# Nanobody replacements against a DUF2007 protein

The target was a DUF2007 domain-containing protein from Bacteroidales, possibly a single domain of it.

Target sequence: MAEELKTVAKFDNAMSAHITAGMLNENGIPAAVFGENSSYVSLNYVDPVEVKVNAADYDAAMALINSNDR

Starting nanobody (VHH): EVQLVESGGGLVQPGGSLTLSCAASGSTSGILFMAWYRQAPGKKRELVAEIGRKGSAYYMDSVKGRFTISRDNAKNSVYLQMNSLRAEDTAVYYCAALQLISPIYFKTHWGQGTLVTVSS

Co-folded model of the target and the binder:
Amino acid sequence: MAEELKTVAKFDNAMSAHITAGMLNENGIPAAVFGENSSYVSLNYVDPVEVKVNAADYDAAMALINSNDR
Amino acid sequence: EVQLVESGGGLVQPGGSLTLSCAASGSTSGILFMAWYRQAPGKKRELVAEIGRKGSAYYMDSVKGRFTISRDNAKNSVYLQMNSLRAEDTAVYYCAALQLISPIYFKTHWGQGTLVTVSS
Repeated sequence: MAEELKTVAKFDNAMSAHITAGMLNENGIPAAVFGENSSYVSLNYVDPVEVKVNAADYDAAMALINSNDR
Repeated sequence: EVQLVESGGGLVQPGGSLTLSCAASGSTSGILFMAWYRQAPGKKRELVAEIGRKGSAYYMDSVKGRFTISRDNAKNSVYLQMNSLRAEDTAVYYCAALQLISPIYFKTHWGQGTLVTVSS
């Protein structure tokens, strides 16, 4: 459970991050969104919204994201 | 840079149909996903549909069965066929492209929007 989390994607908007995390979760890869609660209009250039998975799932998650099977 | 130009919006009666089109130009390498979002007055912008390079599509629940997203990779274009339109579909529709610009970083490019009004 206390495995290291790794970032598999960064977005400049929360909606895209949640879609990606949802796709990973539906394919059996637990994923979570970080940084989405910034309500300030930084435009996420400084603080991107991140999708993170357990380190053990990193390679599988990257394969799903890069294959664009969505 | 990437430029997105939407077209096809207009006034239509309930139950009617419209097709939205969006063409991407410029530095389009790395665009993995294209999408349609919409924003009604006083509401947050929401995802309507998204499509990957291989044609796998996602739809928000309220439009499933009525809207179809499609993509022509040779033309760098995405389309939204909207059938059985309802007053609640009235909004400005925005084309978006998600471009992978570094190993894990997606930049979102937005069009200027096209207005769809569903009214008697």

Numbering ran sequentially along each chain, not by an antibody scheme. The target site comprised a strand (T7 to F11), a loop (D12, N13), helical patches (M15 to I19, M62 to N68) and a charged tail (D69, R70). The nanobody's CDR3 lay along the strand, its framework Y37 and L47 covered target M15 and I19, and CDR1 and CDR2 met the tail.

Every structure and every effect on binding was inferred by computation, and none was measured. Each round modified the parent, meaning the best design so far.

## Round 1: K54R + Y105E

Binder K54 in CDR2 grazed target S67, N68 and D69, while Y105 in CDR3 rested on target K10. Per the model, the pair probably did not alter affinity, and the parent stayed. R54 hydrogen-bonded to the target S67 backbone and E105 still lay against K10, suggesting that position 105 did not need a ring.

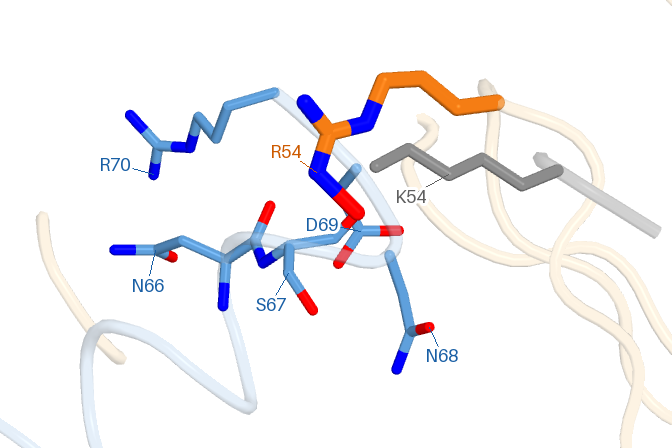
K54R beside target S67, N68 and D69, with the old side chain gray, the new one orange and target residues blue. In every panel, a dashed line is a polar contact in that particular model; the text counts only contacts that most of the models share.

## Round 2: F106Y

Binder F106 in CDR3 packed against target A9, F11 and I65 and paired its backbone with that of K10. The predicted outcome was no real change in binding, so the parent was retained. Y106 kept the strand contacts but exchanged I65 for a hydrogen bond to target D69, perhaps an even trade.

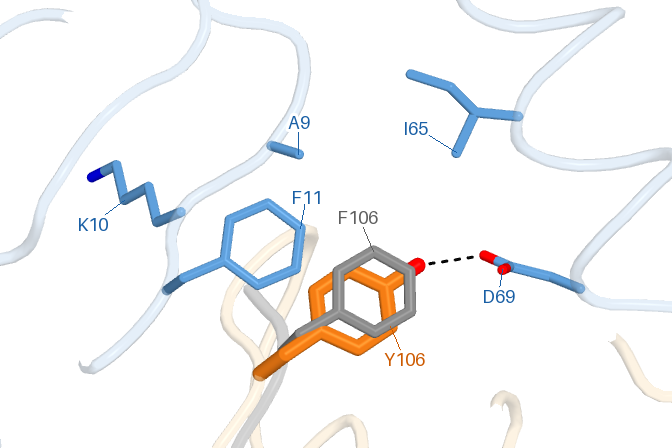
F106Y with target A9, K10, F11, I65 and D69.

## Round 3: F106M

Methionine was tried in place of the same ring, which sat on target A9, F11 and I65. Modelled binding dropped, and the variant was set aside. It could not be placed reliably on the target. A flexible chain may have covered this nonpolar patch less well than a flat ring.

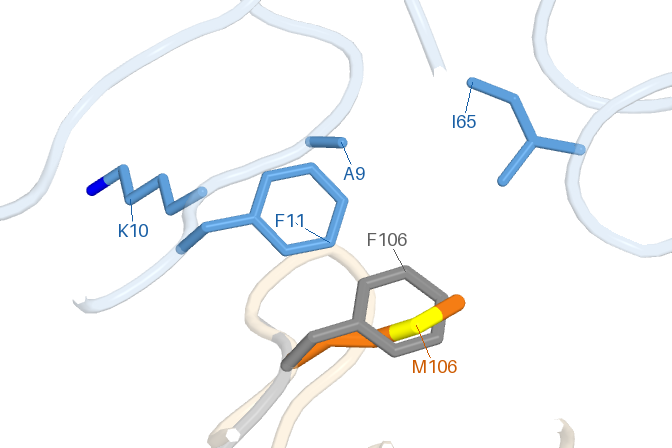
F106M with target A9, K10, F11 and I65.

## Round 4: K54D + T108L

Binder K54 lightly touched target S67 to D69, and T108 in CDR3 hydrogen-bonded to target D12 and N13. The computed verdict was an impaired binder, which was not kept. No dependable pose emerged. Leucine lacked threonine's hydroxyl, and aspartate might have repelled target D69, but the two effects could not be separated.

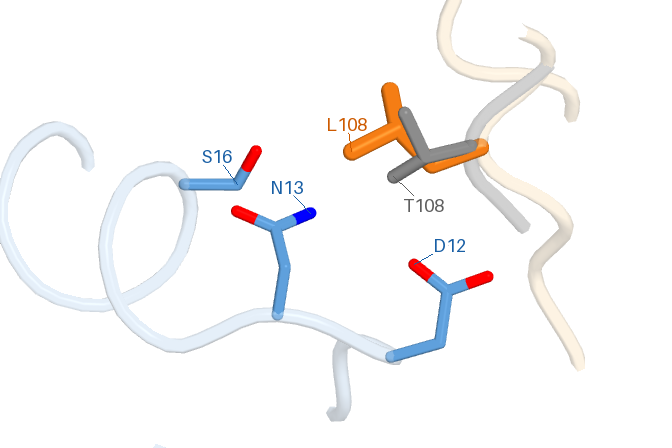
T108L, laid onto the parent's pose, with target D12, N13 and S16.

## Round 5: P103E + T108K

Binder P103 in CDR3 skimmed target M62, while T108 bonded to the target's D12 and N13. According to the model, the pair probably lowered affinity, and the parent stayed. The binding geometry was uncertain. Lysine may have been too long for threonine's place, or losing proline may have loosened CDR3.

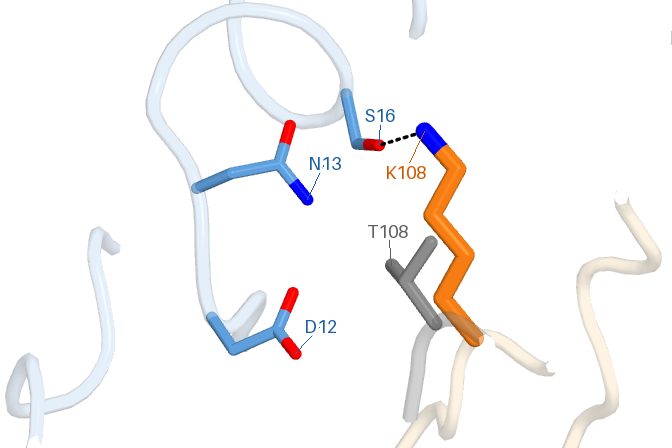
T108K with target D12, N13 and S16.

## Round 6: F33L

Binder F33 in CDR1 leaned on target R70. The outcome was a predicted loss of binding, so phenylalanine remained. With no trustworthy pose, the contacts offered no explanation for leucine's result.

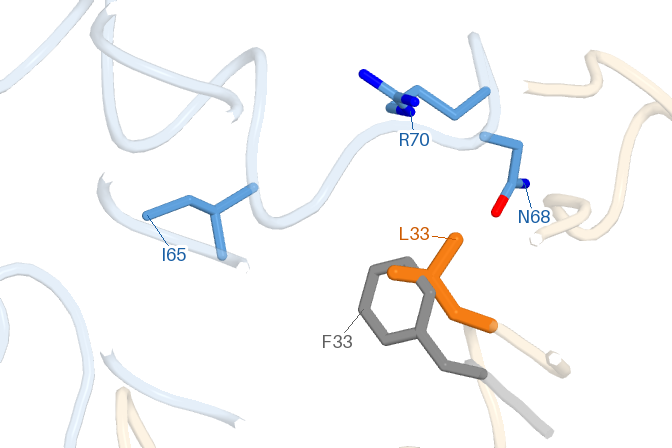
F33L with target I65, N68 and R70.

## Round 7: F106D

Aspartate was tried where binder F106 covered target A9, F11 and I65. Binding fell in the model, and the parent was unchanged. The complex was poorly defined, but a short, charged side chain was probably costly to bury against this nonpolar surface.

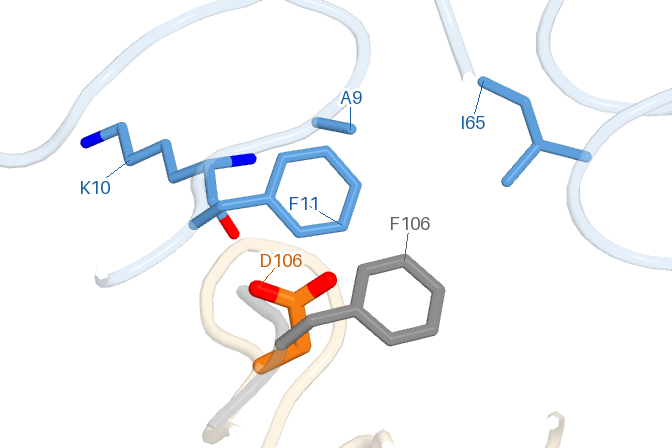
F106D, laid onto the parent's pose, with target A9, K10, F11 and I65.

## Round 8: L98E + Y105T

In CDR3, L98 packed against target F11 and Y105 against target K10. The predicted verdict was an improved binder, which became the parent.

E98 still touched F11 and added a hydrogen bond to target S16, while T105 stayed on K10. Binder T108 also gained a bond to S16 and lost its backbone bond to target D12. Glutamate may have suited this border between nonpolar and polar surface, although neither replacement was tested alone.

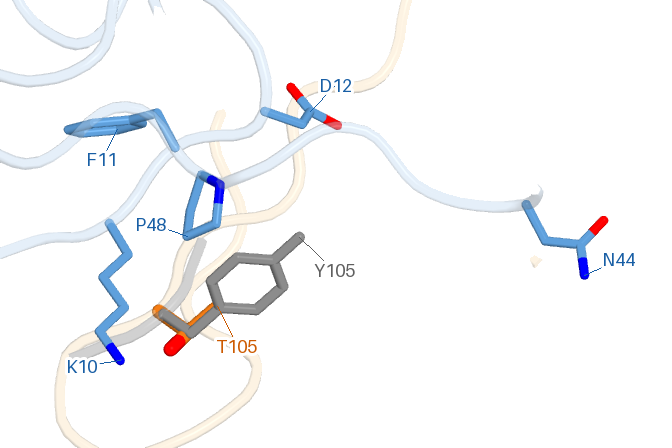
Y105T with target K10, F11 and D12.

## Round 9: F106Y

In the new parent, F106 still contacted target A9, F11 and I65 and the K10 backbone. Per the model, tyrosine probably boosted affinity, and it was carried forward.

As in round 2, Y106 held the strand and traded I65 for a hydrogen bond to target D69. Its own contacts therefore did not explain the different outcome. The replacements at 98 and 105 may have settled CDR3 so that the hydroxyl was more useful.

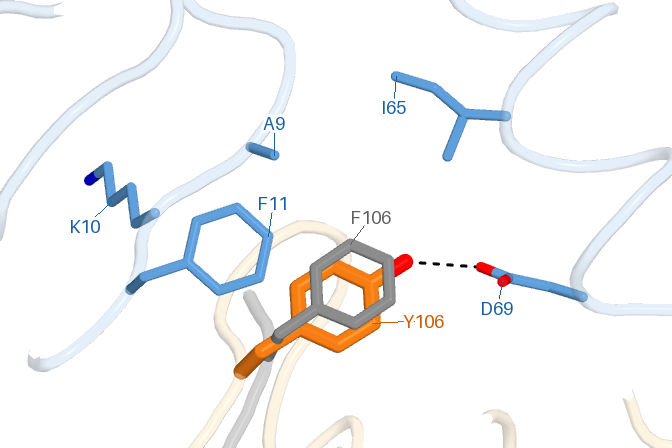
F106Y among target A9, K10, F11, I65 and D69.

## Round 10: G52T

Binder G52 in CDR2 only brushed target N68. The computed outcome was essentially unchanged binding, and glycine stayed.

T52 hydrogen-bonded to target D69 and packed along the tail, while binder R53, E98 and Y106 gained contacts with target R70. However, framework Y37 and L47 lost target I19, and R45 lost target M15. Gains at the tail apparently offset losses at the helix.

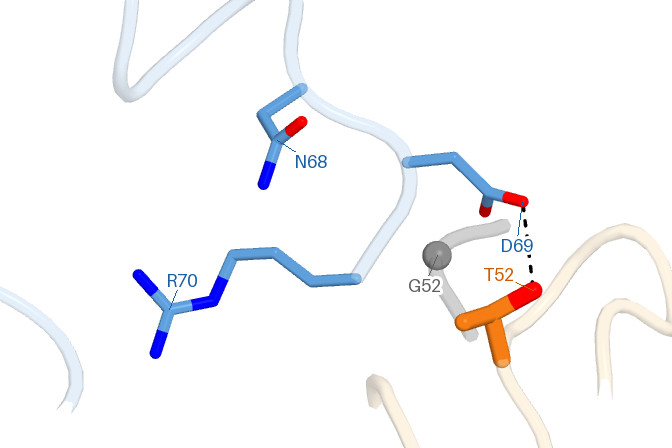
G52T with target N68, D69 and R70.

## Round 11: I104Y

Tyrosine was tried at binder I104, which lay on target T7 and V8 and shared a backbone hydrogen bond with K10. Predicted binding dropped, so isoleucine was kept. Y104 preserved the backbone bond but packed against V8 and A9, leaving T7. The larger ring probably fitted the strand less snugly.

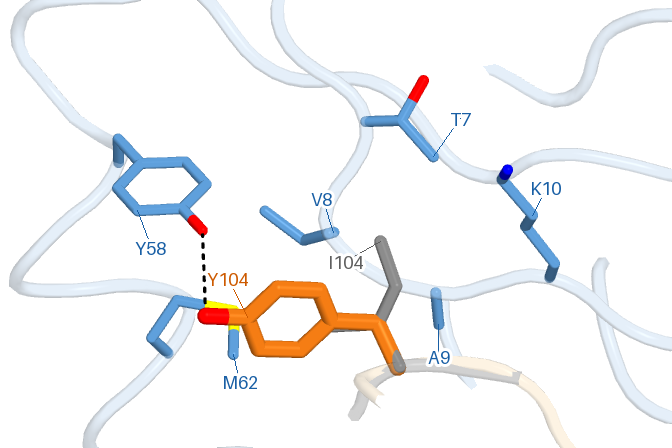
I104Y with target T7, V8, A9, K10 and M62.

## Round 12: Y106M + T108V

Binder Y106 engaged the target strand and D69, and T108 hydrogen-bonded to target D12, N13 and S16. The modelled verdict was a severely impaired binder, and it was discarded. No reliable pose was found. Methionine had already fared poorly at 106, and valine, shaped like threonine but without its hydroxyl, may have added to the loss.

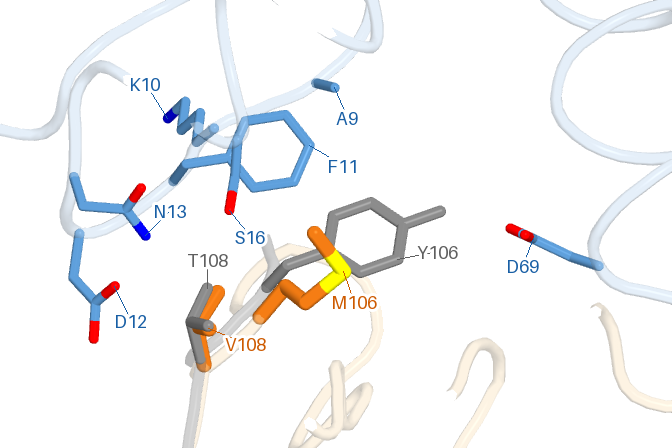
Y106M + T108V, laid onto the parent's pose, with target A9 to N13, S16 and D69.

## Round 13: K54R

Binder K54 now rested against target R70. The model indicated that arginine probably left affinity unaltered, and the parent stood. R54 made the same contact, as might be expected when one long, positive side chain replaced another.

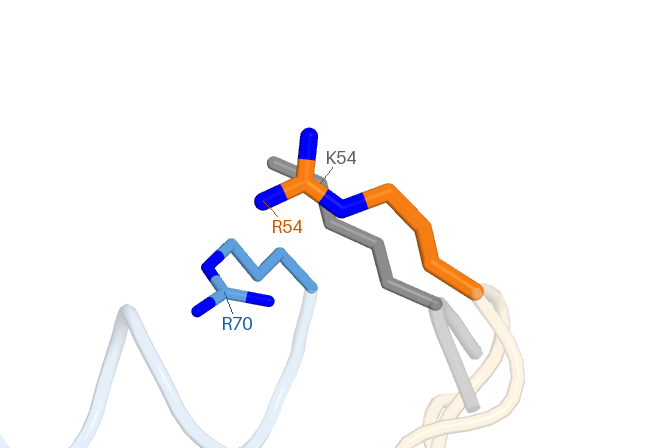
K54R with target R70.

## Round 14: T105Q

Binder T105 lay against target K10. The outcome was no real change in predicted binding, and threonine stayed. Q105 touched K10 just as tyrosine, glutamate and threonine had, suggesting a tolerant position.

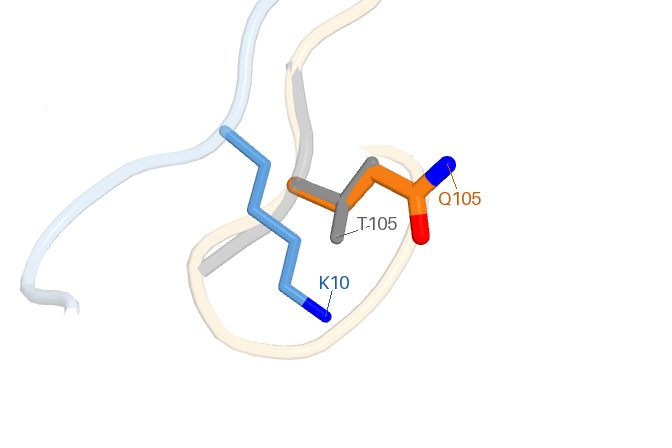
T105Q with target K10.

## Round 15: L32I

Isoleucine was tried at L32 in CDR1, which contacted target D69. Binding held steady in the model, and the replacement was not adopted. I32 kept that contact, and binder T108 gained a hydrogen bond to target D12 without evident benefit. The two isomers seemed interchangeable here.

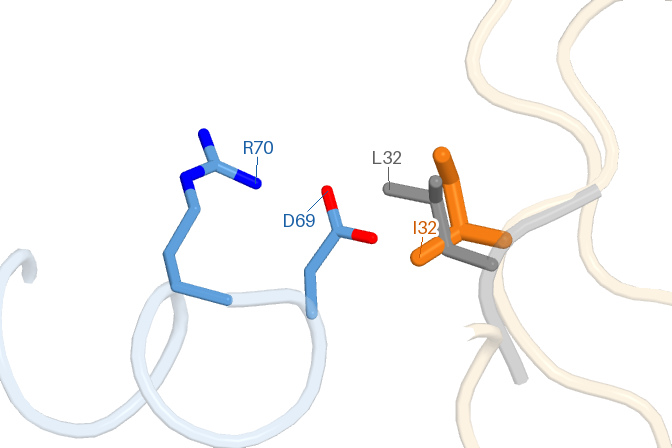
L32I with target D69 and R70.

## Round 16: F33V

In this parent, F33 packed against target D69. The computed verdict was an improved binder, which became the next parent.

V33 only grazed target R70, but binder R53 gained a backbone hydrogen bond to D69. Removing the ring may have let the tail settle against CDR2. Smaller size alone was not a sufficient explanation, since leucine had fared worse in round 6. Valine's shape or the changed parent could have made the difference.

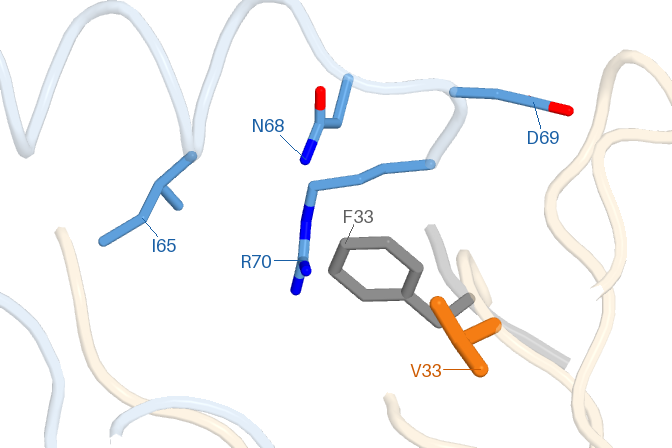
F33V with target I65, N68, D69 and R70.

## Round 17: L32R + K54T + S56R + P103E

Binder L32 touched target R70, K54 and S56 both packed against and hydrogen-bonded to target D69, and P103 had no lasting contact. Per the model, the combination probably raised affinity, and all four replacements were carried forward.

R32 lay against D69 and R56 against target N68, while T54 and E103 had no consistent partner. Binder G55 lost its backbone bond to D69, but V33 and R53 now packed there, and R53 added a salt bridge. Extra positive charge around this acidic residue plausibly helped, though no single replacement could be credited. The presence of P103E here hinted that T108K had been the problem in round 5.

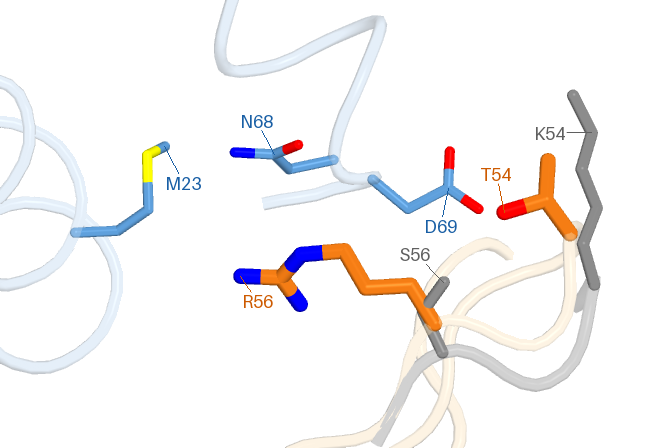
S56R + K54T with target M23, N68 and D69.

## Round 18: T28V + E98L

Binder T28 in CDR1 had no stable contact, whereas E98 hydrogen-bonded to target S16 and formed a salt bridge with target R70. The predicted outcome was a loss of binding, and the parent was kept.

V28 remained uninvolved, and L98 touched only target F11. Binder R32, V33 and R53 stopped packing against target D69, as R32 moved to R70 and T54 bonded to D69. Losing glutamate's polar contacts was the likelier cause, consistent with round 8, although T28V was not excluded.

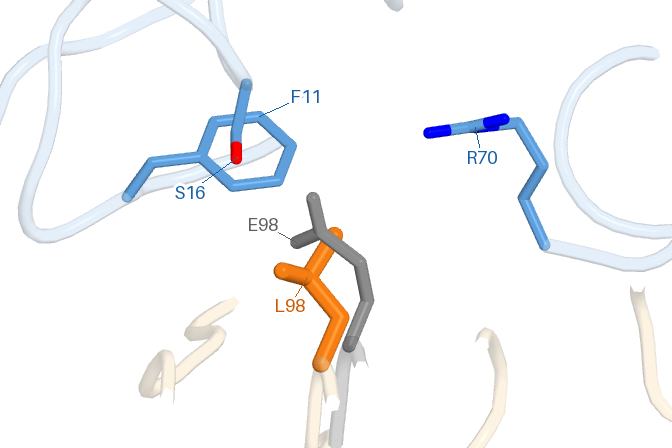
E98L with target F11, S16 and R70.

## Round 19: R32L + R53N

Leucine and asparagine were tried at two binder arginines that lay against target D69, with R53 also supplying a salt bridge and a backbone hydrogen bond. Modelled binding fell sharply, and the parent stayed.

L32 and N53 scarcely reached the tail, and binder R56 lost target N68. Removing both positive charges probably released D69, though the share of each was unknown. Earlier parents had carried L32, which cast more suspicion on R53N.

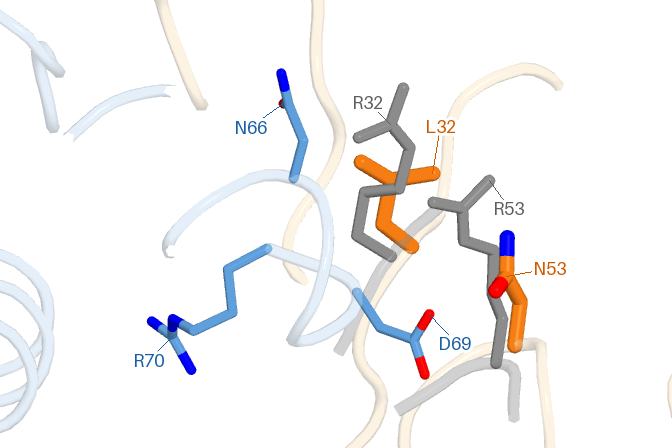
R32L + R53N with target N66, D69 and R70.

## The best design

The round 17 design was the best overall, with a confidently modelled interface and far better predicted binding than the start. It carried L32R + F33V + K54T + S56R + L98E + P103E + Y105T + F106Y.

Final sequence: EVQLVESGGGLVQPGGSLTLSCAASGSTSGIRVMAWYRQAPGKKRELVAEIGRTGRAYYMDSVKGRFTISRDNAKNSVYLQMNSLRAEDTAVYYCAAEQLISEITYKTHWGQGTLVTVSS

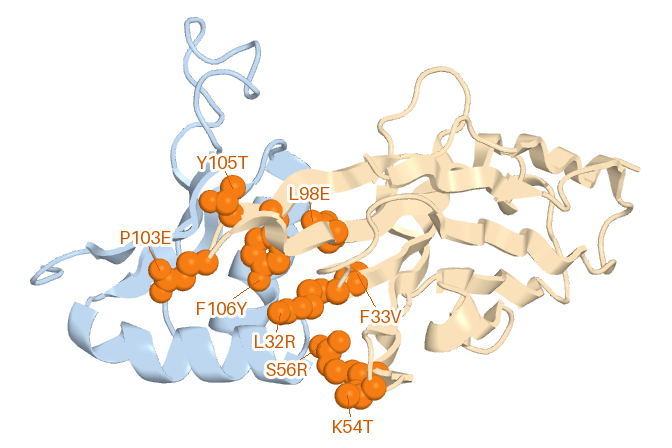
The whole final complex, with the target pale blue, the binder pale orange and side chains that differ from the start as orange spheres.

## What this target wanted from a binder

Along the target strand, the predictions favored a CDR3 whose positions 104 and 106 paired with the K10 backbone. They preferred isoleucine to tyrosine at 104 and an aromatic ring at 106. Tyrosine was better at 106 once 98 and 105 had changed, although its bond to target D69 was absent from the final model. Beside target D12, N13 and S16, they favored polar partners: threonine at 108 and glutamate at 98, which also reached target R70.

At the tail, the favored arrangement placed binder R32, V33 and R53 around target D69, R56 on target N68, and acidic E50 opposite target R70. Framework Y37, R45, L47 and W110 covered the target's M15 and I19 patch but were never varied. Positions 54 and 105 accepted several side chains.

The predictions disfavored methionine or aspartate at 106 and, in the starting design, leucine at 33. They also went against variants that removed the hydroxyl at 108, the acid at 98 or the arginines at 32 and 53, though all of these involved paired replacements. New tail contacts brought no predicted gain when helix contacts were lost, and a replacement that was neutral in one parent could help in another.